A binder for this site on the DUF2187 domain-containing protein from Enterococcus has to cover aromatic and aliphatic side chains that lie among charged ones, across a surface of strands and loops. The chemical problem is to bury the greasy groups without stranding their polar neighbours. Every structure and effect described here was computed, and none rests on a binding measurement.

Target sequence: MASTYGFKSPQPSSLGERFSIGQEVFFEYNQETQLGIVKNKLNNSAIVKIIKSETEDLIDFTTVISYGDLVEPIM

Starting nanobody: QVQLVETGGGLVQPGGSLRLSCTASGFTFSDFYMRWVRQAPGKGLEWLSGITEGGSVKTYADSVKGRFTISRDNAKNTLYLQMNSLQPDDTAVYFCAALYMTGVRSIEDLRGKQYWGQGTQVTVSS

The two are predicted to dock like this:
């Protein structure tokens, strides 16, 4: 499920329920596709550690990504 | 011709173990991020585990962590899933999937860079 508009405040619990701590996720960041691991879950976003990136400096970087911008491993 | 073929499924008693294999051909296996996914009867697809191209990073869904181990042998073009402590709700068709991530700048393009196997049935029943 993808966000189609920034104001579309997703049902925070339902969007967050799709993701588990330790789960891999895909997302666009720095104009690249990143693979990350969910480290923690906030109401509308996840704290994600990048584990695979074409930009070496981003590997192990931790950032906050809205649930609407995260893609489950099955895409 | 790209092909991913899963083998090693079968019938096993609760508490048992199985090792699944996924043999790849028709593409450079070592360039692909690999994953295991399953589909239980009447349910959607469930991601289980992933492993980086070189094997250095392995990820697991909470439902299988501690019981399943992913590995790969790039010299043999083969992905493995060791499944221990199997229970009836592990019954499913198990698929391997390959994902080419190099140079891909968008999720939409990434969706088109996947190969899937046909699956192998695992049945856990007394």
């Amino acid at each position: 499920m993808a966000s189609t508009y920034g104001f579309k405040s997703p049902q925070p619990s339902s969007l967050g329920e799709r993701f588990s701590i330790g789960q891999e996720v895909f997302f666009e960041y720095n104009q690249e596709t990143q693979l990350g691991i969910v480290k923690n879950k906030l109401n509308n976003s996840a704290i994600v550690k990048i584990i695979k990136s074409e930009t070496e400096d981003l590997i192990d970087f931790t950032t906050v990504i809205s649930y609407g911008d995260l893609v489950e491993p099955i895409m | 011709q790209v092909q991913l073929v899963e083998t090693g499924g079968g019938l096993v008693q609760p508490g048992g173990s199985l090792r699944l294999s996924c043999t790849a051909s028709g593409f450079t296996f070592s360039d692909f991020y690999m994953r295991w996914v399953r589909q239980a009867p009447g349910k959607g697809l469930e991601w289980l585990s992933g492993i980086t191209e070189g094997g250095s990073v392995k990820t697991y869904a909470d439902s299988v962590k501690g019981r399943f181990t992913i590995s790969r042998d790039n010299a043999k073009n083969t992905l493995y899933l060791q499944m221990n402590s199997l229970q009836p709700d592990d019954t499913a068709v198990y698929f391997c999937a390959a994902l080419y991530m190099t140079g891909v700048r968008s999720i939409e393009d990434l969706r088109g860079k996947q190969y899937w196997g046909q699956g192998t049935q695992v049945t856990v029943s007394s």

Residues are numbered sequentially along each chain, not by an antibody scheme, and belong to the nanobody unless marked as the target's. Each mutant was made from the running best, initially the starting nanobody, and compared with it. Replacements were kept only where stated.

The first mutant had tyrosine in place of Arg35 in CDR1, with phenylalanine in place of Leu99 and tyrosine in place of Arg111 in CDR3. The arginines had hydrogen-bonded to the backbones of target Pro73 and Met75, respectively, and Leu99 had rested on target Phe26. The combination was predicted to be very harmful. No reliable binding arrangement emerged, leaving the cause open.

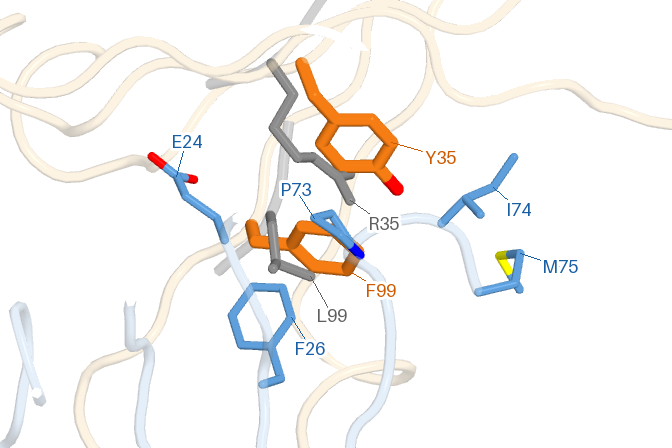
Tyrosine in place of Arg35 and phenylalanine in place of Leu99, with old side chains gray, new ones orange and target Glu24, Phe26 and Pro73 blue. Throughout, dashed lines are the polar contacts of just the one model drawn; the text counts only contacts that most of the models share.

Next came glutamate in place of Gly50 and valine in place of Thr59 in CDR2, with arginine in place of Ser106 in CDR3. Gly50 had grazed target Glu24, Thr59 had hydrogen-bonded to it, and the Ser106 backbone had bonded to target Thr33. The mutant was predicted to be severely harmful and could not be placed confidently. Repulsion between the two glutamates may have contributed.

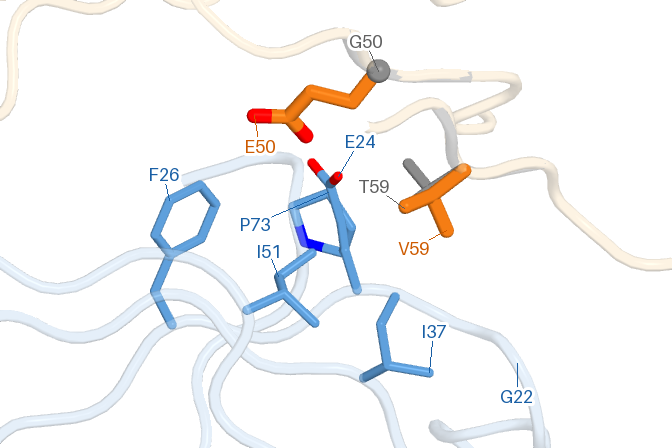
Valine in place of Thr59 and glutamate in place of Gly50, overlaid on the earlier pose near target Glu24 and Ile37.

Another mutant combined lysine in place of Gly50, methionine in place of Thr52 and aspartate in place of Met101. The first two positions had made only glancing contacts, whereas Met101 in CDR3 had lain against target Phe26 and Lys52. This set was predicted to be very harmful. Its position was uncertain, but a carboxylate would plausibly suit that aromatic ring poorly.

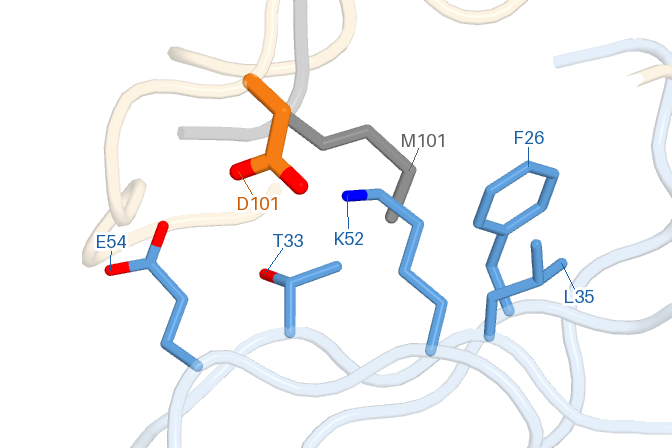
Aspartate in place of Met101, overlaid on the earlier pose near target Phe26, Lys52 and Glu54.

Tyrosine in place of Arg35, the partner of target Pro73, was then paired with histidine in place of Gly103, whose backbone in CDR3 had bonded to target Glu54. The pair was predicted to be highly harmful, and no dependable complex was available to explain why.

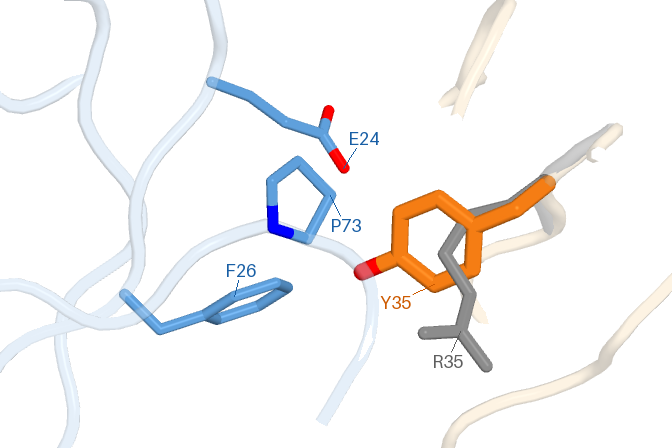
Tyrosine in place of Arg35, overlaid on the earlier pose near target Glu24, Phe26 and Pro73.

Phenylalanine in place of Leu99 and tyrosine in place of Arg111 were also tried as a pair, altering the contacts with target Phe26 and Met75. They were predicted to be harmless, though no improvement. In a shifted pose, Phe99 still met target Phe26, Tyr111 had no stable partner, and Arg35 formed a salt bridge with target Glu24. The first mutant differed only by Tyr35, which implicated that replacement in its decline.

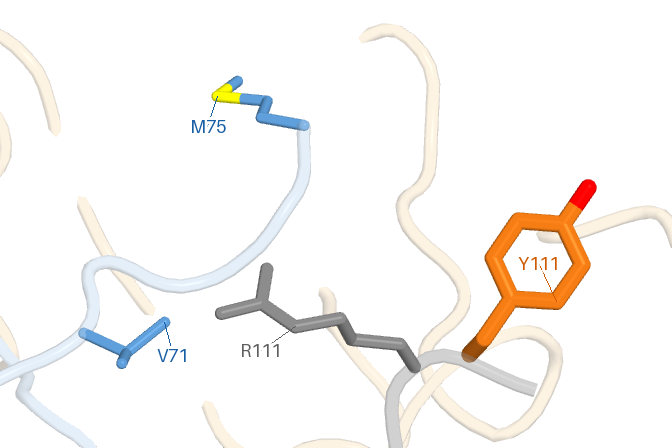
Tyrosine in place of Arg111, near target Val71 and Met75.

Leucine in place of both Arg35 and Arg111 removed the side chains that had bonded to the backbones of target Pro73 and Met75. This was predicted to be very harmful, with no convincing pose. Since position 111 had tolerated tyrosine, losing Arg35 seemed the likelier cause.

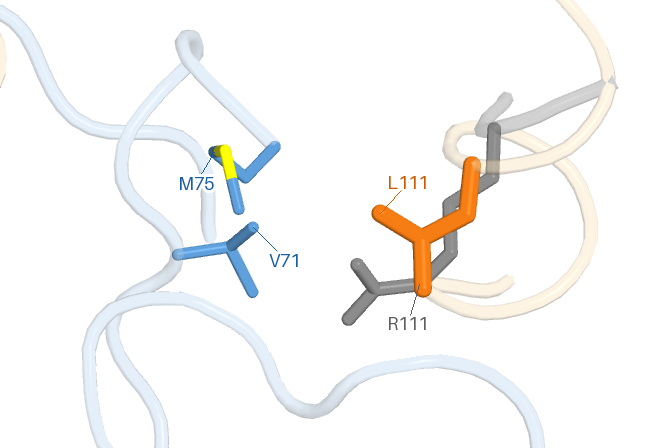
Leucine in place of Arg111, near target Val71 and Met75.

The next mutant had leucine in place of Tyr33 in CDR1, with proline in place of Arg105 and methionine in place of Ile107 in CDR3. Tyr33 had hydrogen-bonded to target Glu24, Arg105 had skimmed the surface, and Ile107 had nestled against target Phe26, Phe27, Glu28 and Val71. Together they were predicted to be severely harmful. Without a trustworthy complex, their effects could not be traced.

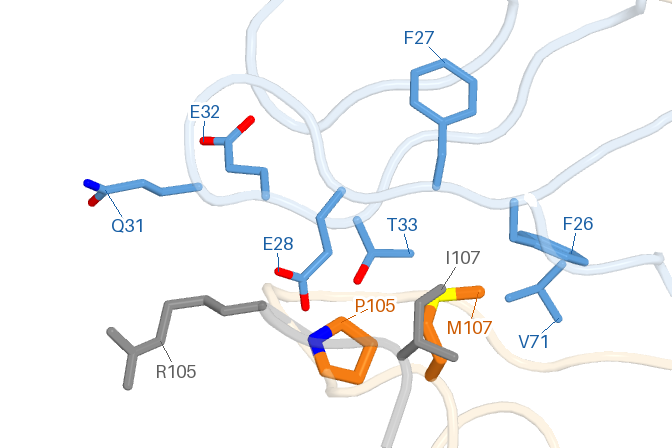
Methionine in place of Ile107 and proline in place of Arg105, near target Phe26, Glu28 and Thr33.

Tryptophan in place of Arg35 came with leucine in place of Arg105 and phenylalanine in place of Ser106. Arg35 and Ser106 had bonded to target Pro73 and Thr33, while Arg105 had made little contact. The mutant was predicted to be very harmful and had no settled pose. A bulky neutral ring was perhaps a poor substitute for the charged, hydrogen-bonding tip of Arg35.

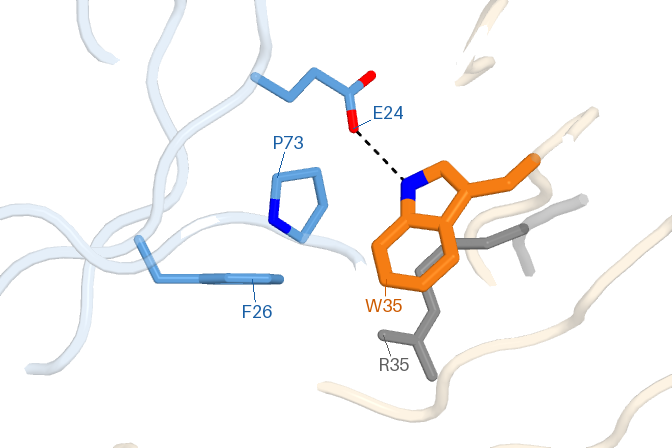
Tryptophan in place of Arg35, near target Glu24, Phe26 and Pro73.

Lysine in place of Thr59 was combined with histidine in place of Leu110 and glutamate in place of Arg111. Thr59 had touched target Glu24 and Ile37, Leu110 in CDR3 had covered target Phe26, Thr33 and Met75, and Arg111 had also held that methionine. The set was predicted to be helpful and became the running best. The nanobody shifted, pairing Lys59 with target Asp60 and laying His110 on target Phe26 and Glu111 on target Ile74. Arg35 traded its bond to target Pro73 for a salt bridge with target Glu24. Better charge pairing may explain the gain, although no replacement was isolated.

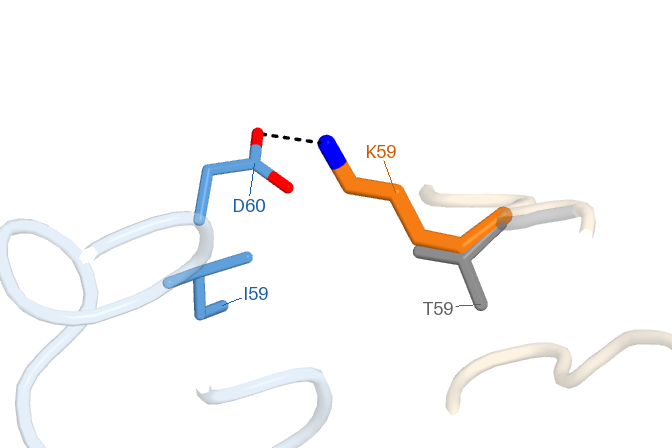
Lysine in place of Thr59, with the old nanobody overlaid on the new pose, near target Ile59 and Asp60.

On this background came lysine in place of Gly103, valine in place of Glu111 and isoleucine in place of Gln114, all in CDR3. Gly103 had brushed target Glu54, Glu111 had touched target Ile74, and Gln114 had bonded to that isoleucine's backbone. The replacements were predicted to be highly harmful. No pose was credible, although isoleucine could not have supplied glutamine's side-chain hydrogen bond.

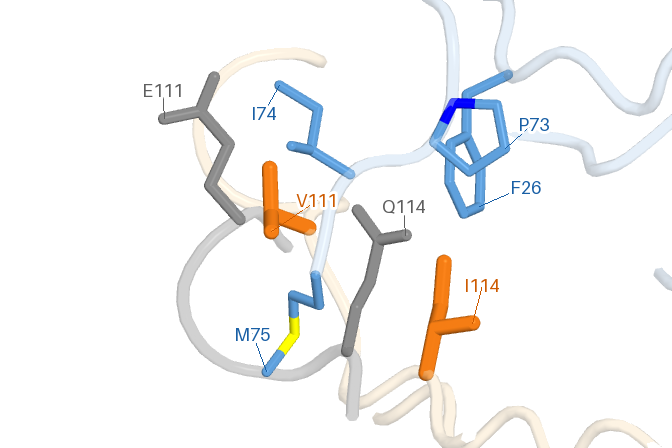
Isoleucine in place of Gln114 and valine in place of Glu111, near target Phe26, Pro73 and Ile74.

Threonine in place of Lys59, leucine in place of His110 and asparagine in place of Gln114 altered contacts with target Asp60, Phe26 and Ile74, respectively. This mutant was predicted to be very harmful. The pose moved, Thr59 and Leu110 resumed their starting contacts, and Asn114 bonded to the backbone of target Met75. Arg35 lost its salt bridge with target Glu24, a possible source of the penalty.

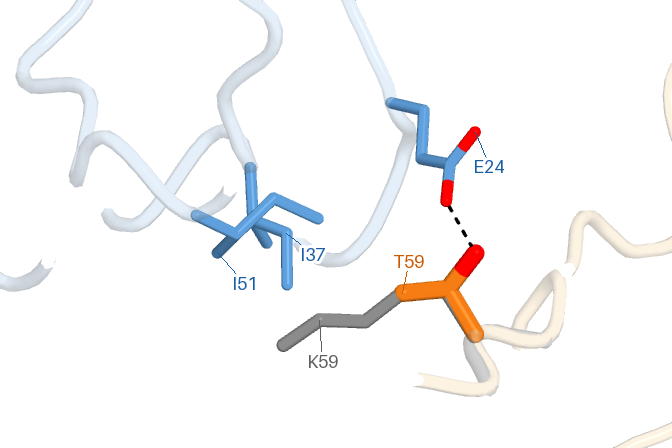
Threonine in place of Lys59, with the old nanobody overlaid on the new pose, near target Glu24 and Ile37.

Threonine in place of Val104 and arginine in place of Glu111 changed CDR3 residues that had leaned on target Thr33 and Ile74. The pair was predicted to be helpful, and both were carried forward. Thr104 formed a backbone-to-backbone bond with target Thr33, while Arg111 lay against target Phe26 and Val71 and bonded to the backbone of target Glu72. These gains apparently outweighed hydrogen bonds lost elsewhere in the loop.

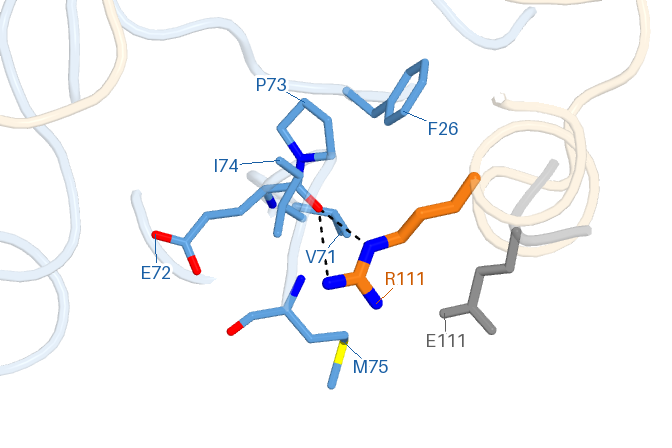
Arginine in place of Glu111, near target Phe26, Val71 and Glu72.

Arginine in place of Met101 was then tried with histidine in place of Arg105. Met101 had covered target Thr33, Gln34, Leu35 and Lys52, and Arg105 had touched target Gln31 and Thr33. The result was predicted to be severely harmful, with the binding geometry unresolved. A positive charge beside target Lys52 may have been unfavorable.

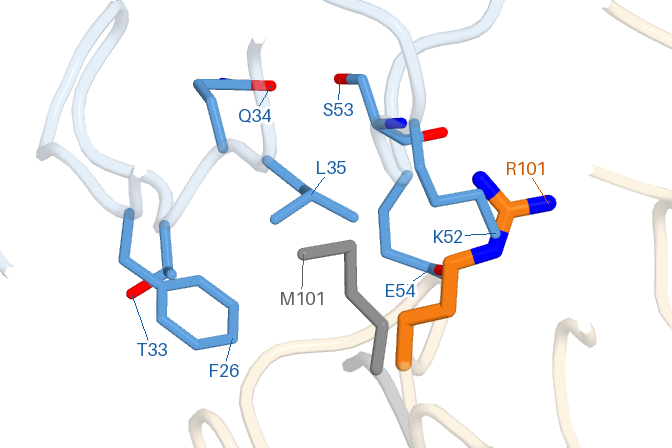
Arginine in place of Met101, overlaid on the earlier pose near target Leu35 and Lys52.

Another pair put arginine in place of Lys59, the partner of target Asp60, and valine in place of Leu99, which had contacted target Phe26 and Leu35. It was predicted to be harmful. Arg59 preserved the salt bridge, but Val99 no longer reached target Leu35, and Thr104 lost its backbone pairing with target Thr33. Looser contact along CDR3 was a plausible cause.

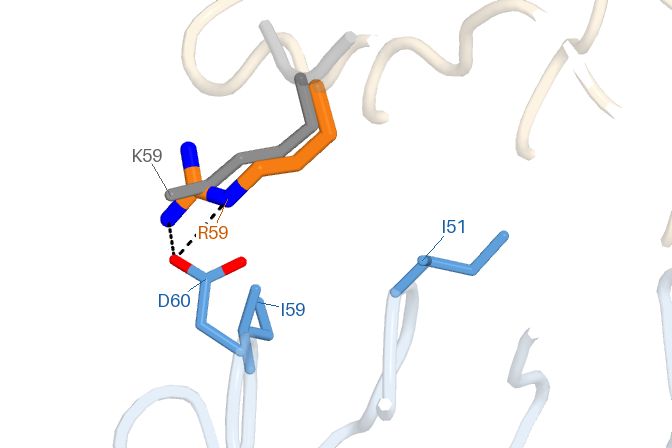
Arginine in place of Lys59, near target Ile51, Ile59 and Asp60.

Isoleucine in place of Gly103 and glycine in place of Ser106, both at lightly contacting positions, accompanied asparagine in place of Arg111, which had engaged target Phe26, Val71 and Glu72. The three were predicted to be very harmful. Ile103 met target Glu54, Gly106 had no lasting contact, and Asn111 reached target Phe26 and Ile74. Thr104 lost its bonding to target Thr33, suggesting a disturbed loop.

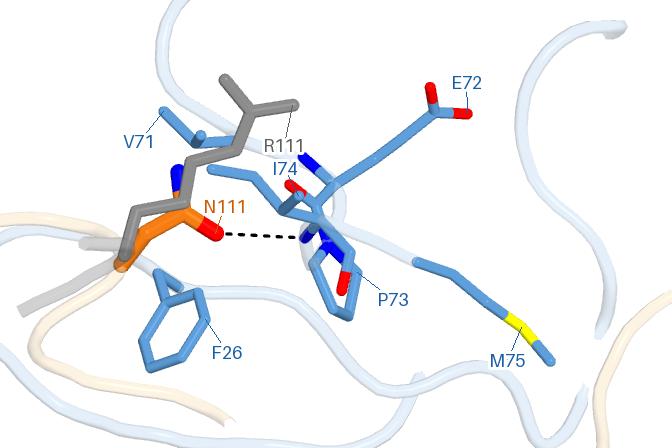
Asparagine in place of Arg111, near target Phe26, Glu72 and Ile74.

Tryptophan in place of Arg35, now salt-bridged to target Glu24, was combined with glutamate in place of Gly103, which had grazed target Gln31, Glu32 and Glu54. This was predicted to be highly harmful and gave no reliable complex. Either the lost ion pair or an added acid among acids could have been responsible.

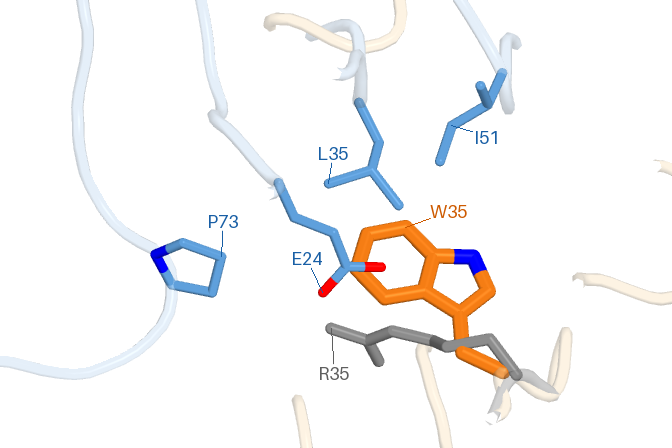
Tryptophan in place of Arg35, overlaid on the earlier pose near target Glu24 and Leu35.

Serine in place of Thr52 came with threonine in place of Lys59 and phenylalanine in place of Met101. Thr52 had lacked a stable contact, Lys59 had paired with target Asp60, and Met101 had spanned target Thr33 to Leu35 and Lys52. The mutant was predicted to be helpful and became the running best. Ser52 and Thr59 made only faint contacts, while Phe101 spread over target Gln34, Lys52, Ser53 and Glu54. The broad ring may have supplied the gain, though it was not tested alone, and the bridge to target Asp60 was evidently dispensable.

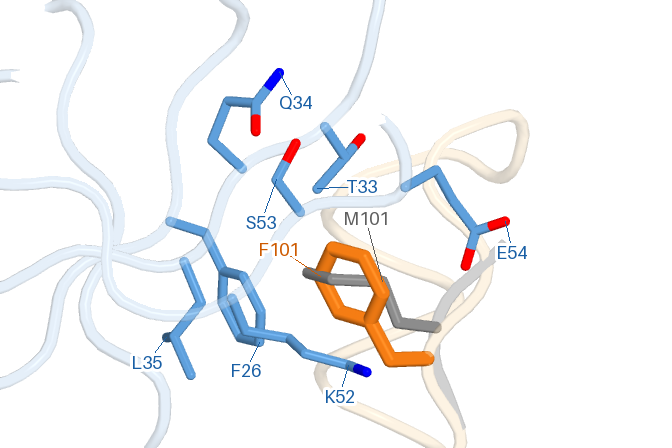
Phenylalanine in place of Met101, near target Gln34, Lys52, Ser53 and Glu54.

Methionine in place of Tyr33, tyrosine in place of Arg105 and leucine in place of Ile107 followed. Tyr33 had rested on target Leu35 and Lys52, Arg105 had bonded through its backbone to target Thr33, and Ile107 had occupied the patch around target Phe26. The set was predicted to be very harmful. All three positions kept their partners, so the contacts explained little, although Arg111 lost touch with target Phe26.

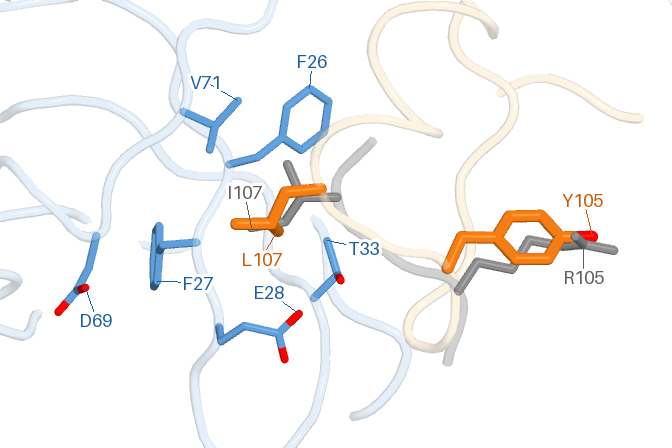
Leucine in place of Ile107 and tyrosine in place of Arg105, near target Phe26, Thr33 and Val71.

A further mutant had isoleucine in place of Val57 in CDR2, with valine in place of Phe101 and serine in place of Glu108 in CDR3. Val57 had brushed target Glu56 and Ile59, Phe101 had covered target Gln34 and Lys52 to Glu54, and Glu108 had grazed target Val71. The combination was predicted to be severely harmful. Ile57 packed more closely and Ser108 had no stable partner, while Val101 reached only target Lys52, suggesting that it was too small.

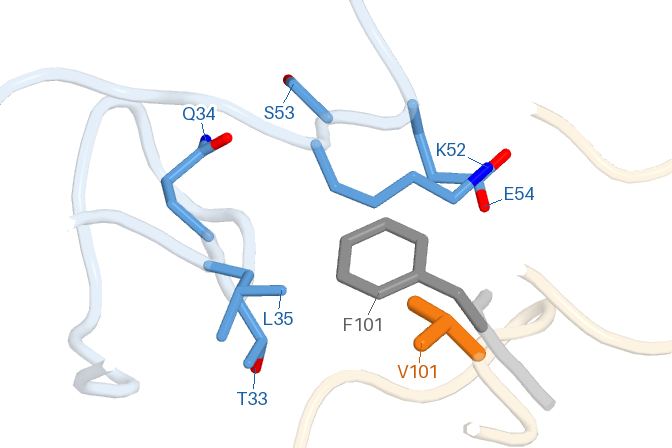
Valine in place of Phe101, near target Gln34, Lys52 and Glu54.

The best design overall differed from the start by Ser52, Phe101, Thr104 and His110, positions 59 and 111 having returned to their starting residues. It was predicted to be far better than the start, with a confidently modelled interface.

Final sequence: QVQLVETGGGLVQPGGSLRLSCTASGFTFSDFYMRWVRQAPGKGLEWLSGISEGGSVKTYADSVKGRFTISRDNAKNTLYLQMNSLQPDDTAVYFCAALYFTGTRSIEDHRGKQYWGQGTQVTVSS

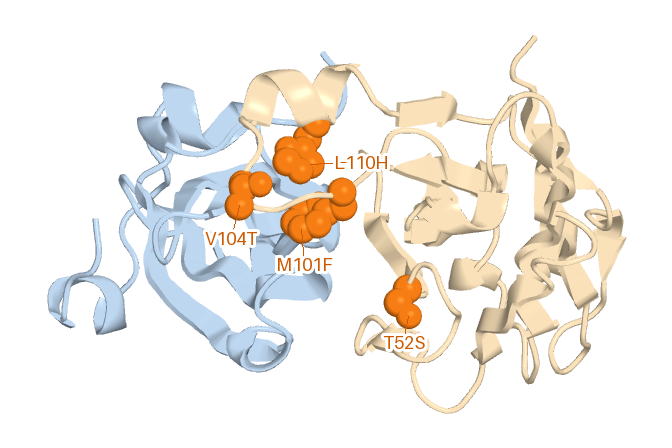
The whole final complex, with the target pale blue, the nanobody pale orange and side chains that differ from the start as orange spheres.

The predictions favored a binder that paired Arg35 with target Glu24 and surrounded target Phe26 with aliphatic Leu99 and Ile107, the ring of His110 and the long side chain of Arg111, which also bonded to the target backbone. They favored a large uncharged side chain at position 101, with aromatic Tyr33 and acidic Glu53 joining it around target Lys52, and a CDR3 backbone able to hydrogen-bond to target Thr33. Framework tryptophans completed the modelled interface, Trp47 against target Glu24, Ile37 and Ile51, and Trp116 against target Ile74.

The clearest thing to avoid was replacing Arg35. The predictions also disfavored a charge at position 50, a charged or small residue at 101, any side chain tried in place of Gly103, and replacements of Tyr33, Ile107 or Gln114, although each of these warnings rested on mutants carrying several replacements.